# Designing an antibody against a CAP domain-containing protein from Cytophagales

Target sequence: MKKNIIVLLLTVTVFSCDKNDDPQPSTVEDEVLSLINDHRRSLGLANLELNTVIMEEARAHSCQMAEGSVPFGHQGFGDRVKRINEKIDGGASAENVANGYPTPQSVVAGWLNSSGHKKNIEGNYNLTGIGICKKENGTLYYTQIFIKK

Starting Fv, with each chain numbered sequentially: VH: DVQLQESGPSLVKPSQTLSLTCSVTGDSVTSGEWSWIRKFPGNRLEYMGYVGDSGNTYYNPSLKSRISITRDTSKNQYYLDLNSVTTEDTATYYCANDGLEYWGQGTLVTVSA VL: DIVLTQSPATLSVTPGNSVSLSCRASQSIKYFLHWYQQKSHESPRLLIKAVLVRASGIPSRFSGSGSGTDFTLSINSVETEDFGMYFCQQSRTKPYTFGGGTKLEIK

Computed backbone of the complex, before any changes:
């Protein structure tokens, strides 16, 4: 009698746990964000917050570039922002891409050595997502999207 | 894709102003940081400064009172002016794009009486 | 200013052999270290950016390593086209500075 009632309650509790199906950042994606935020803090800027909707769009773009279905660059950025804003209702946006950097430290140094990418990293944004995808030959593709909400 | 080409005089007299032009194709001088670098006899390279996308400038403190870097966005060119030159300013002058990825061919400027 | 010290000043090598060129910074520059090649009568050519990343069109025999203050450019199986000057450059702190160069020459 008690077991049957407890089993029903556990089923309801398990249903609540399914809301944690949102994708999680990889260790490398977390490390890139940490390095970006270290740089922002060194300038007295607020940390960027990870947003999983943004991260999923960044990942999709990185994978499309890695598989060759879109060229390396920003093609489709307007559509990515539109899809993000359907869920976040954000304002200003920016995007950084890179390929061929084997480590988080190297990609962040590469972006900060580019005035345009550095401007985005130092910009007035509060939400971000980073997505990394590996090409068949091992080359890493990176996308970071910035949103002001 | 980005190409840079320096032009200007190859001989300048002491106390005069050295003026060089960098012509850019394949990118716009309205975007990024556009630099001047020089190479002295004996292979010493010196970063001189840049003009940026808002017209903002950076100058090496060693040159700050003598150097000016400007741009003309309608011609897609940027310029170096180095005032009050001496024989120690004899060098090959290079222009380079954002991140110093692409350099011009270089132009030798000799400062001699 | 950050001083970059390159060694050796001259390196003589027979084509087919491998070499390593050293660049040491006077203080930490993390990964903000880049390598250039300059052949006679040519402009500098970017080889390696951010310590580790070959620039577009650079052969895989070129590689970089290091971090902080000690950096190495490695060339596996040197080819005759590789002879010339090699410079390191830091972009961590303005003014940006260059090393004094290593001349790679045929033995």

All structures and binding effects described here are computed, not measured.

## 1. VH D53H and VL V53I

VH D53 forms a salt bridge with target K119, and VL V53 rests on target G100 and Y101. What happens with histidine and isoleucine in their places?

The mutant is predicted to bind far worse, and no reliable pose emerges. Losing the charge that pairs with K119 may be responsible, though the bulkier isoleucine could also contribute. The starting design remains the template.

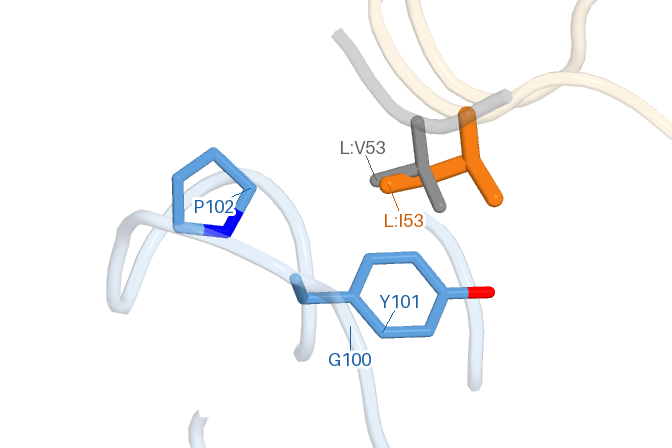
VL V53I beside target G100, Y101 and P102, with the old side chain gray, the new one orange and the target's residues blue. Throughout, dashed lines are the polar contacts of just the one model drawn; the description keeps to bonds found in a majority of the models.

## 2. VH N56D and VL L52E

VH N56 has no stable contact with the target, while VL L52 lies against target P102. How do two acidic replacements fare?

Predicted affinity increases, and this mutant becomes the template. VL E52 keeps the P102 contact, reaches target S106 and hydrogen-bonds to target T103, although VL H34 loses its hydrogen bond to target N113. VH D56 still makes no lasting contact, so glutamate's fit with these hydroxyl-bearing residues is the likelier, though unproven, source of the gain.

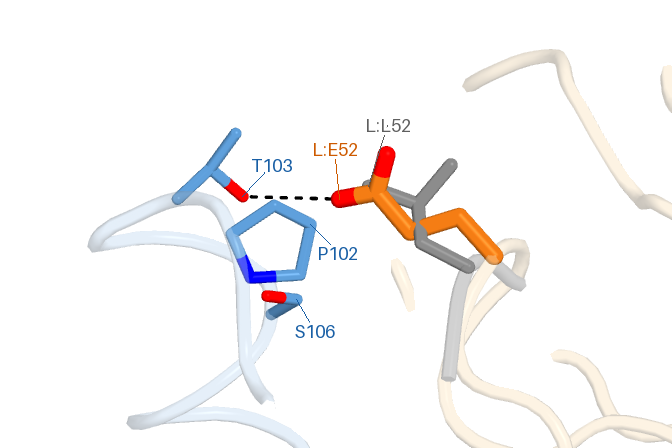
VL L52E with target P102, T103 and S106.

## 3. VH D53E and VL F32V

VH D53 pairs with target K119, and VL F32 covers target A109 and L112. What follows from lengthening the acid and shrinking the hydrophobic residue?

This mutant is predicted to bind worse and is dropped. The salt bridge survives, VH G99 and VL H34 gain hydrogen bonds to target N113, and VL A50 meets A109. Valine no longer reaches L112, however, which may outweigh those gains, although the longer acid could share the blame.

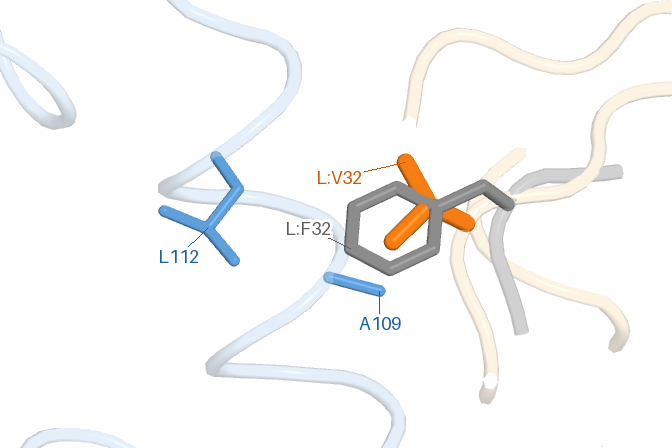
VL F32V with target A109 and L112.

## 4. VH G99A and VL S91N

VH G99 only grazes target N113, to which VL S91 hydrogen-bonds. What does a little more bulk at both positions do?

Predicted affinity decreases sharply, so the template stays. VH A99 presses against N113, VL N91 keeps the hydrogen bond, and VL K94 no longer sits near the like-charged target K118. None of this explains the drop, though crowding around N113 is possible.

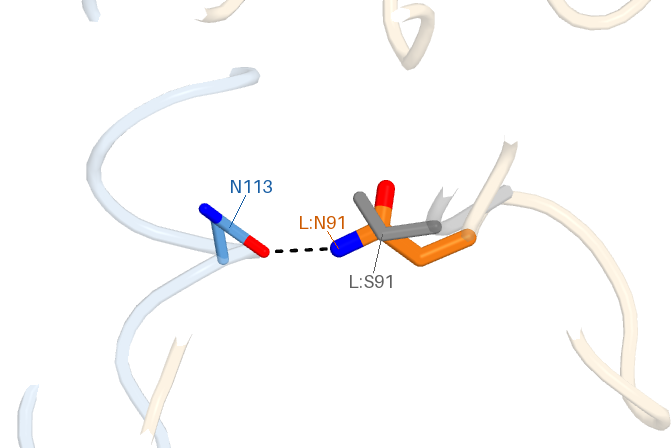
VL S91N with target N113.

## 5. VH D98Q and VL K49T

VH D98 sits against target S115, hydrogen-bonding to both its backbone and its side chain. Framework residue VL K49 just brushes target Y101. How does replacing both with neutral residues affect binding?

The mutant is predicted to bind much worse, with no dependable pose, and is set aside. VH D98 has more contacts to lose, making it the stronger suspect.

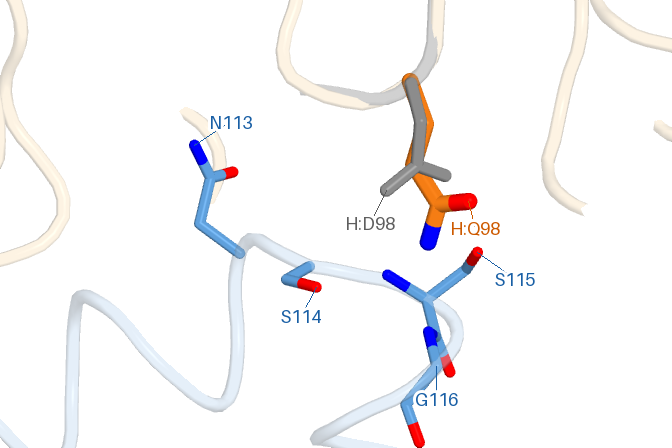
VH D98Q, laid onto the template's pose, with target N113, S114, S115 and G116.

## 6. VH D98E and VL S91N

VH D98 holds target S115, and VL S91 bonds to target N113. What if both grow longer while keeping their charge or polarity?

Predicted affinity decreases steeply, and the template is retained. No trustworthy pose is found. These hydrogen bonds may depend on short side chains, but the two changes cannot be separated here.

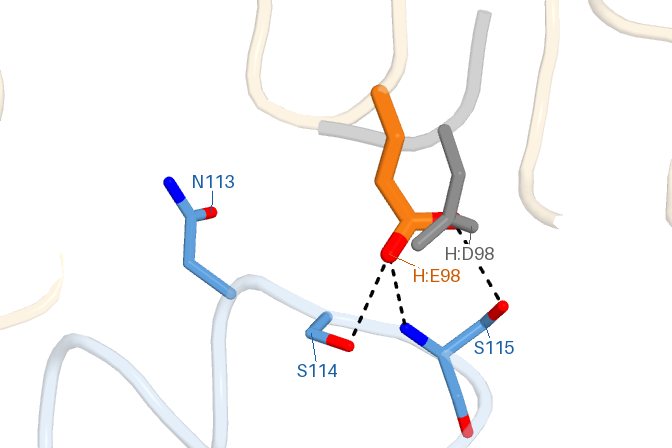
VH D98E with target N113, S114 and S115.

## 7. VH L100F

VH L100 lies in CDR-H3 without consistently touching the target. What does an aromatic ring do here?

The mutant is predicted to bind worse and is not kept. Phenylalanine makes no stable target contact either, and VL H34 even regains its hydrogen bond to target N113. The contacts leave the result unexplained, but the ring might disturb the antibody's own packing.

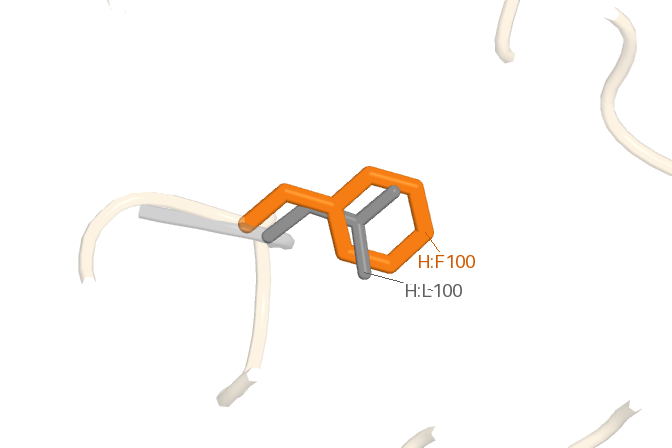
VH L100F, with no target residue close enough to be drawn.

## 8. VL K49Y and A50T

VL K49 skims target Y101, and VL A50 rests on target S106. How do larger residues fare on this surface?

Predicted affinity decreases greatly, leaving the template in place. VL Y49 packs against target M1 and Y101, and VL T50 against S106 and A109, but VH D98 loses its packing on target S115. Extra bulk on one side of the interface may loosen the fit on the other.

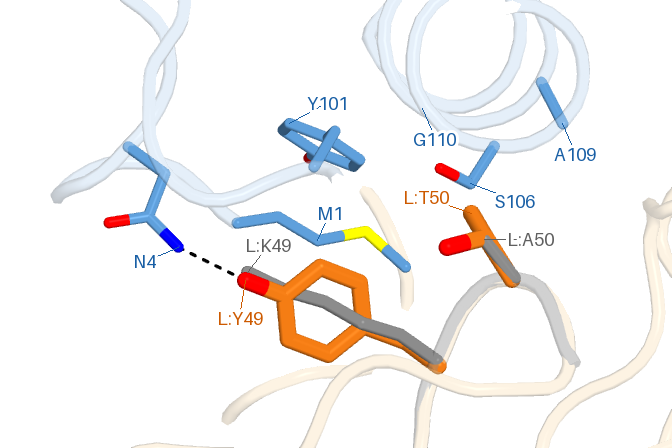
VL A50T and K49Y with target M1, N4, Y101, S106, A109 and G110, the old binder laid onto the new pose.

## 9. VH D98N

VH D98 bonds to the backbone and side chain of target S115. What happens when its shape stays but its charge goes?

This mutant is predicted to bind far worse, lacks a reliable pose and is discarded. A carboxylate accepts hydrogen bonds through both oxygens, whereas asparagine swaps one for a donor group. S115 probably needs the charged acceptor.

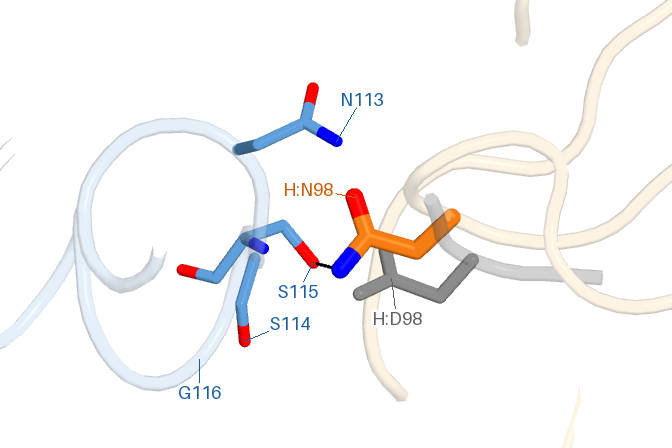
VH D98N with target N113, S114, S115 and G116.

## 10. VH D98E

The same VH aspartate, bonded to target S115, now becomes glutamate with no accompanying change. What does one extra methylene do?

Predicted affinity decreases markedly, and aspartate stays. VH E98 keeps both hydrogen bonds and also touches target S114, so the contacts alone do not account for the loss. Taken with the asparagine result, this suggests that both charge and length matter.

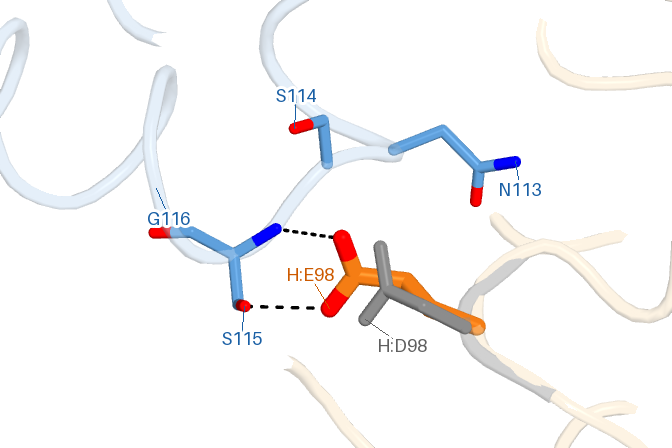
VH D98E with target N113, S114, S115 and G116, the old binder laid onto the new pose.

## 11. VL F32I and T93G

VL F32 lies across target A109 and L112, while VL T93 has no steady partner on the target. What comes of making both smaller?

The mutant is predicted to bind better and becomes the template. VL G93 makes no lasting contact, but VL I32 touches both A109 and L112. VH G99, through its backbone, and VL H34 gain hydrogen bonds to target N113. VL A50 meets A109, and VL K94 no longer lies near target K118.

Isoleucine may let the surfaces settle together as valine seemed to, while still reaching L112. Glycine's flexibility could contribute too.

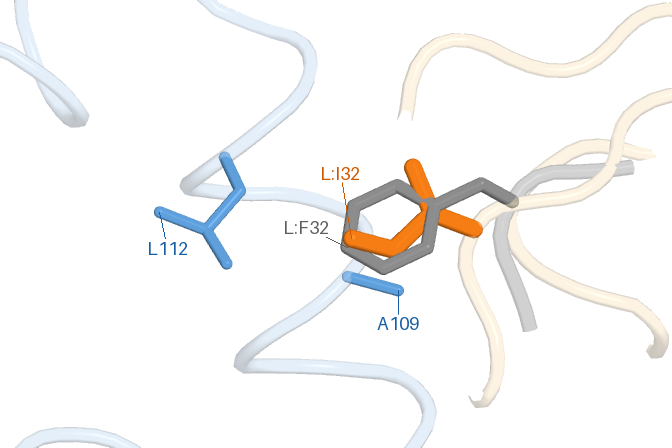
VL F32I with target A109 and L112.

## 12. VL K30T

VL K30 makes only glancing contact with target D38. What is the effect of a short, neutral side chain?

Predicted affinity increases, and the change joins the template. Threonine has no stable target contact, so no new interaction explains the gain. The flexible lysine evidently offered little despite the nearby opposite charge, and threonine may suit the loop better.

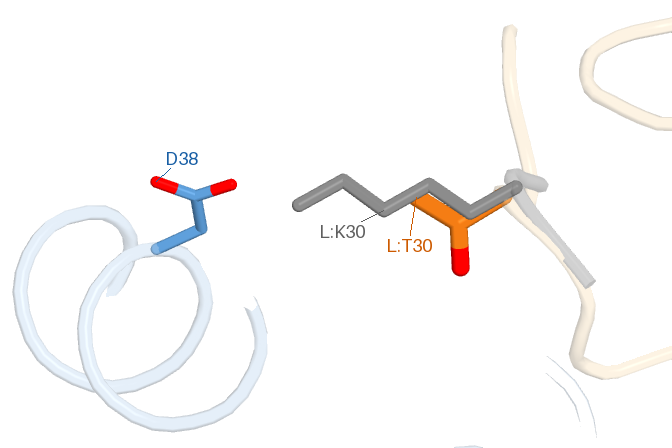
VL K30T with target D38.

## 13. VH G99I

VH G99 now hydrogen-bonds to target N113 through its backbone. How does a branched side chain affect this spot?

The mutant is predicted to bind much worse, so glycine is kept. Isoleucine leans on target S114, and the backbone bond disappears. Along with the alanine-containing mutant, this suggests that a side chain here hinders a close fit to N113.

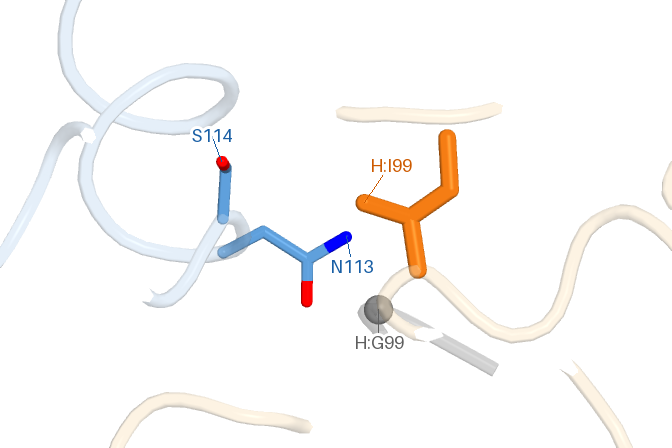
VH G99I with target N113 and S114.

## 14. VL Y31F and E52A

VL Y31 rests on target Q105 and S106. VL E52 touches target P102 and S106 and bonds to T103. What happens without their polar groups?

Predicted affinity decreases sharply, and the template stands. The pose shifts: VL F31 lies on target V108, A109 and L112, and VL A52 has no stable contact. VL R92 gains a hydrogen bond to target S42, but VL I32 leaves A109 and VL A50 leaves S106. Either polar group may have helped hold the antibody in position.

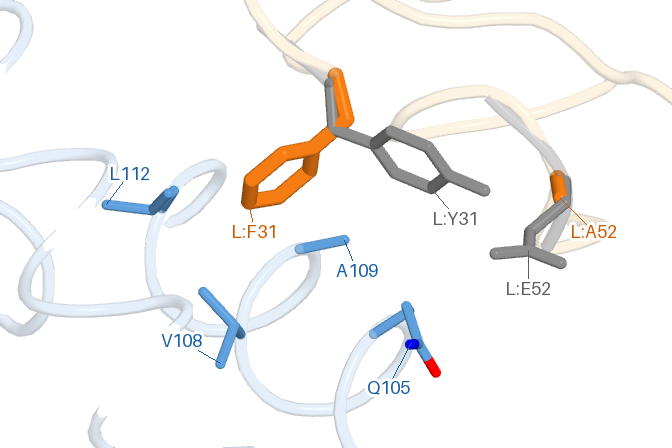
VL Y31F and E52A with target Q105, V108, A109 and L112, the old binder laid onto the new pose.

## 15. VL E52L

VL E52 spans target P102, T103 and S106. What does restoring the original leucine do on its own?

The mutant is predicted to bind far worse, and glutamate stays. Leucine only brushes T103 and S106, and its side chain cannot hydrogen-bond. VL Y31 also loses S106, and a new bond from the VH E33 backbone to target S115 apparently fails to compensate. This single change supports glutamate as the source of the gain in mutant 2.

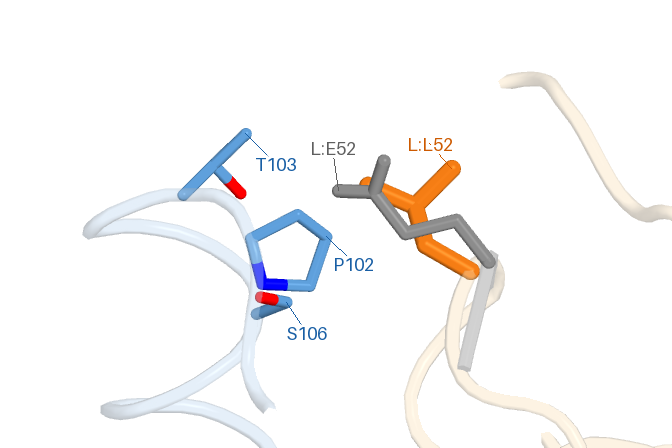
VL E52L with target P102, T103 and S106.

## 16. VH E33Y and VL Y31F

VH E33 sits against target S115, and VL Y31 against target Q105 and S106. How do tyrosine and phenylalanine fare there?

Predicted affinity decreases greatly, so neither change is kept. The pose moves, placing VH Y33 on target S115 and G116, and VL F31 on target L35, Q105 and A109. VH D56 gains a salt bridge to target K119, and VH D98 bonds to target S114. However, VL E52 loses its packing on target P102 and S106, and VL V53 leaves target Y101.

Both mutants carrying VL Y31F shift, hinting that the hydroxyl helps position the antibody, but that change is never tested alone.

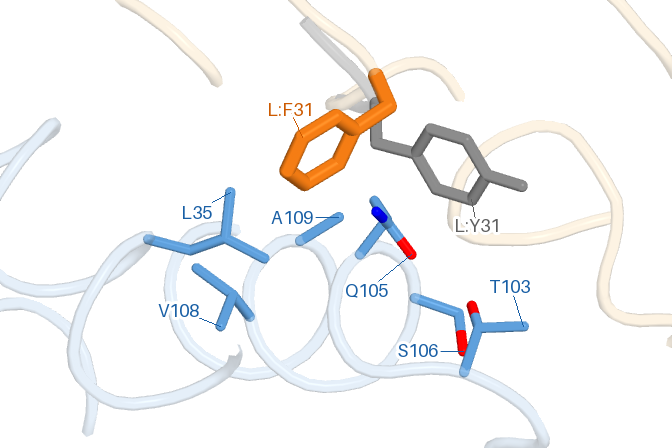
VL Y31F with target L35, T103, Q105, S106, V108 and A109.

## What this target wants

The best design is mutant 12, which carries VH N56D and VL K30T, F32I, L52E and T93G. It has a confidently modelled interface and is predicted to bind far better than the start.

Final sequence: VH: DVQLQESGPSLVKPSQTLSLTCSVTGDSVTSGEWSWIRKFPGNRLEYMGYVGDSGDTYYNPSLKSRISITRDTSKNQYYLDLNSVTTEDTATYYCANDGLEYWGQGTLVTVSA VL: DIVLTQSPATLSVTPGNSVSLSCRASQSITYILHWYQQKSHESPRLLIKAVEVRASGIPSRFSGSGSGTDFTLSINSVETEDFGMYFCQQSRGKPYTFGGGTKLEIK

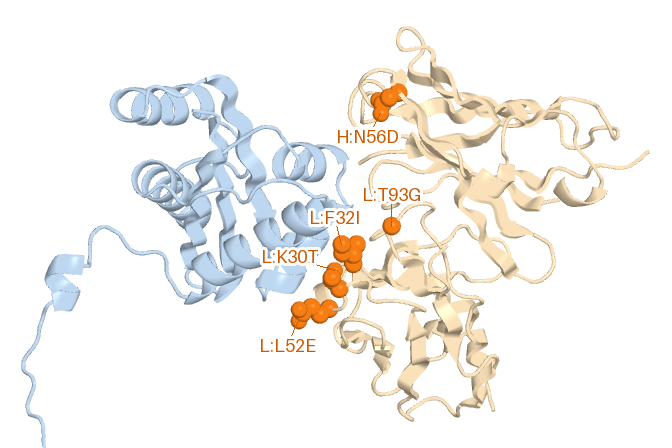
The final complex, with the target pale blue, the binder pale orange and the side chains that differ from the start as orange spheres.

Single changes give the clearest guidance. The predictions favor aspartate at VH 98 for target S115, glycine at VH 99 for a backbone bond to target N113, and glutamate at VL 52 for target P102, T103 and S106. They also prefer threonine to lysine at VL 30, and leucine to phenylalanine at VH 100.

Paired changes point more tentatively to a medium-sized hydrophobic residue at VL 32 that reaches target A109 and L112, tyrosine at VL 31 on target Q105 and S106, and aspartate at VH 53 opposite target K119. VL H34 and S91 supply further hydrogen bonds to N113, VH E33 flanks S115, and VL K49 and V53 rest on target Y101.

The predictions argue against neutralizing or lengthening VH D98, making VL 52 nonpolar, or adding bulk around target N113 or at VL 49 and 50. On this surface, they favor well-placed polar groups and a compact fit over extra contacts.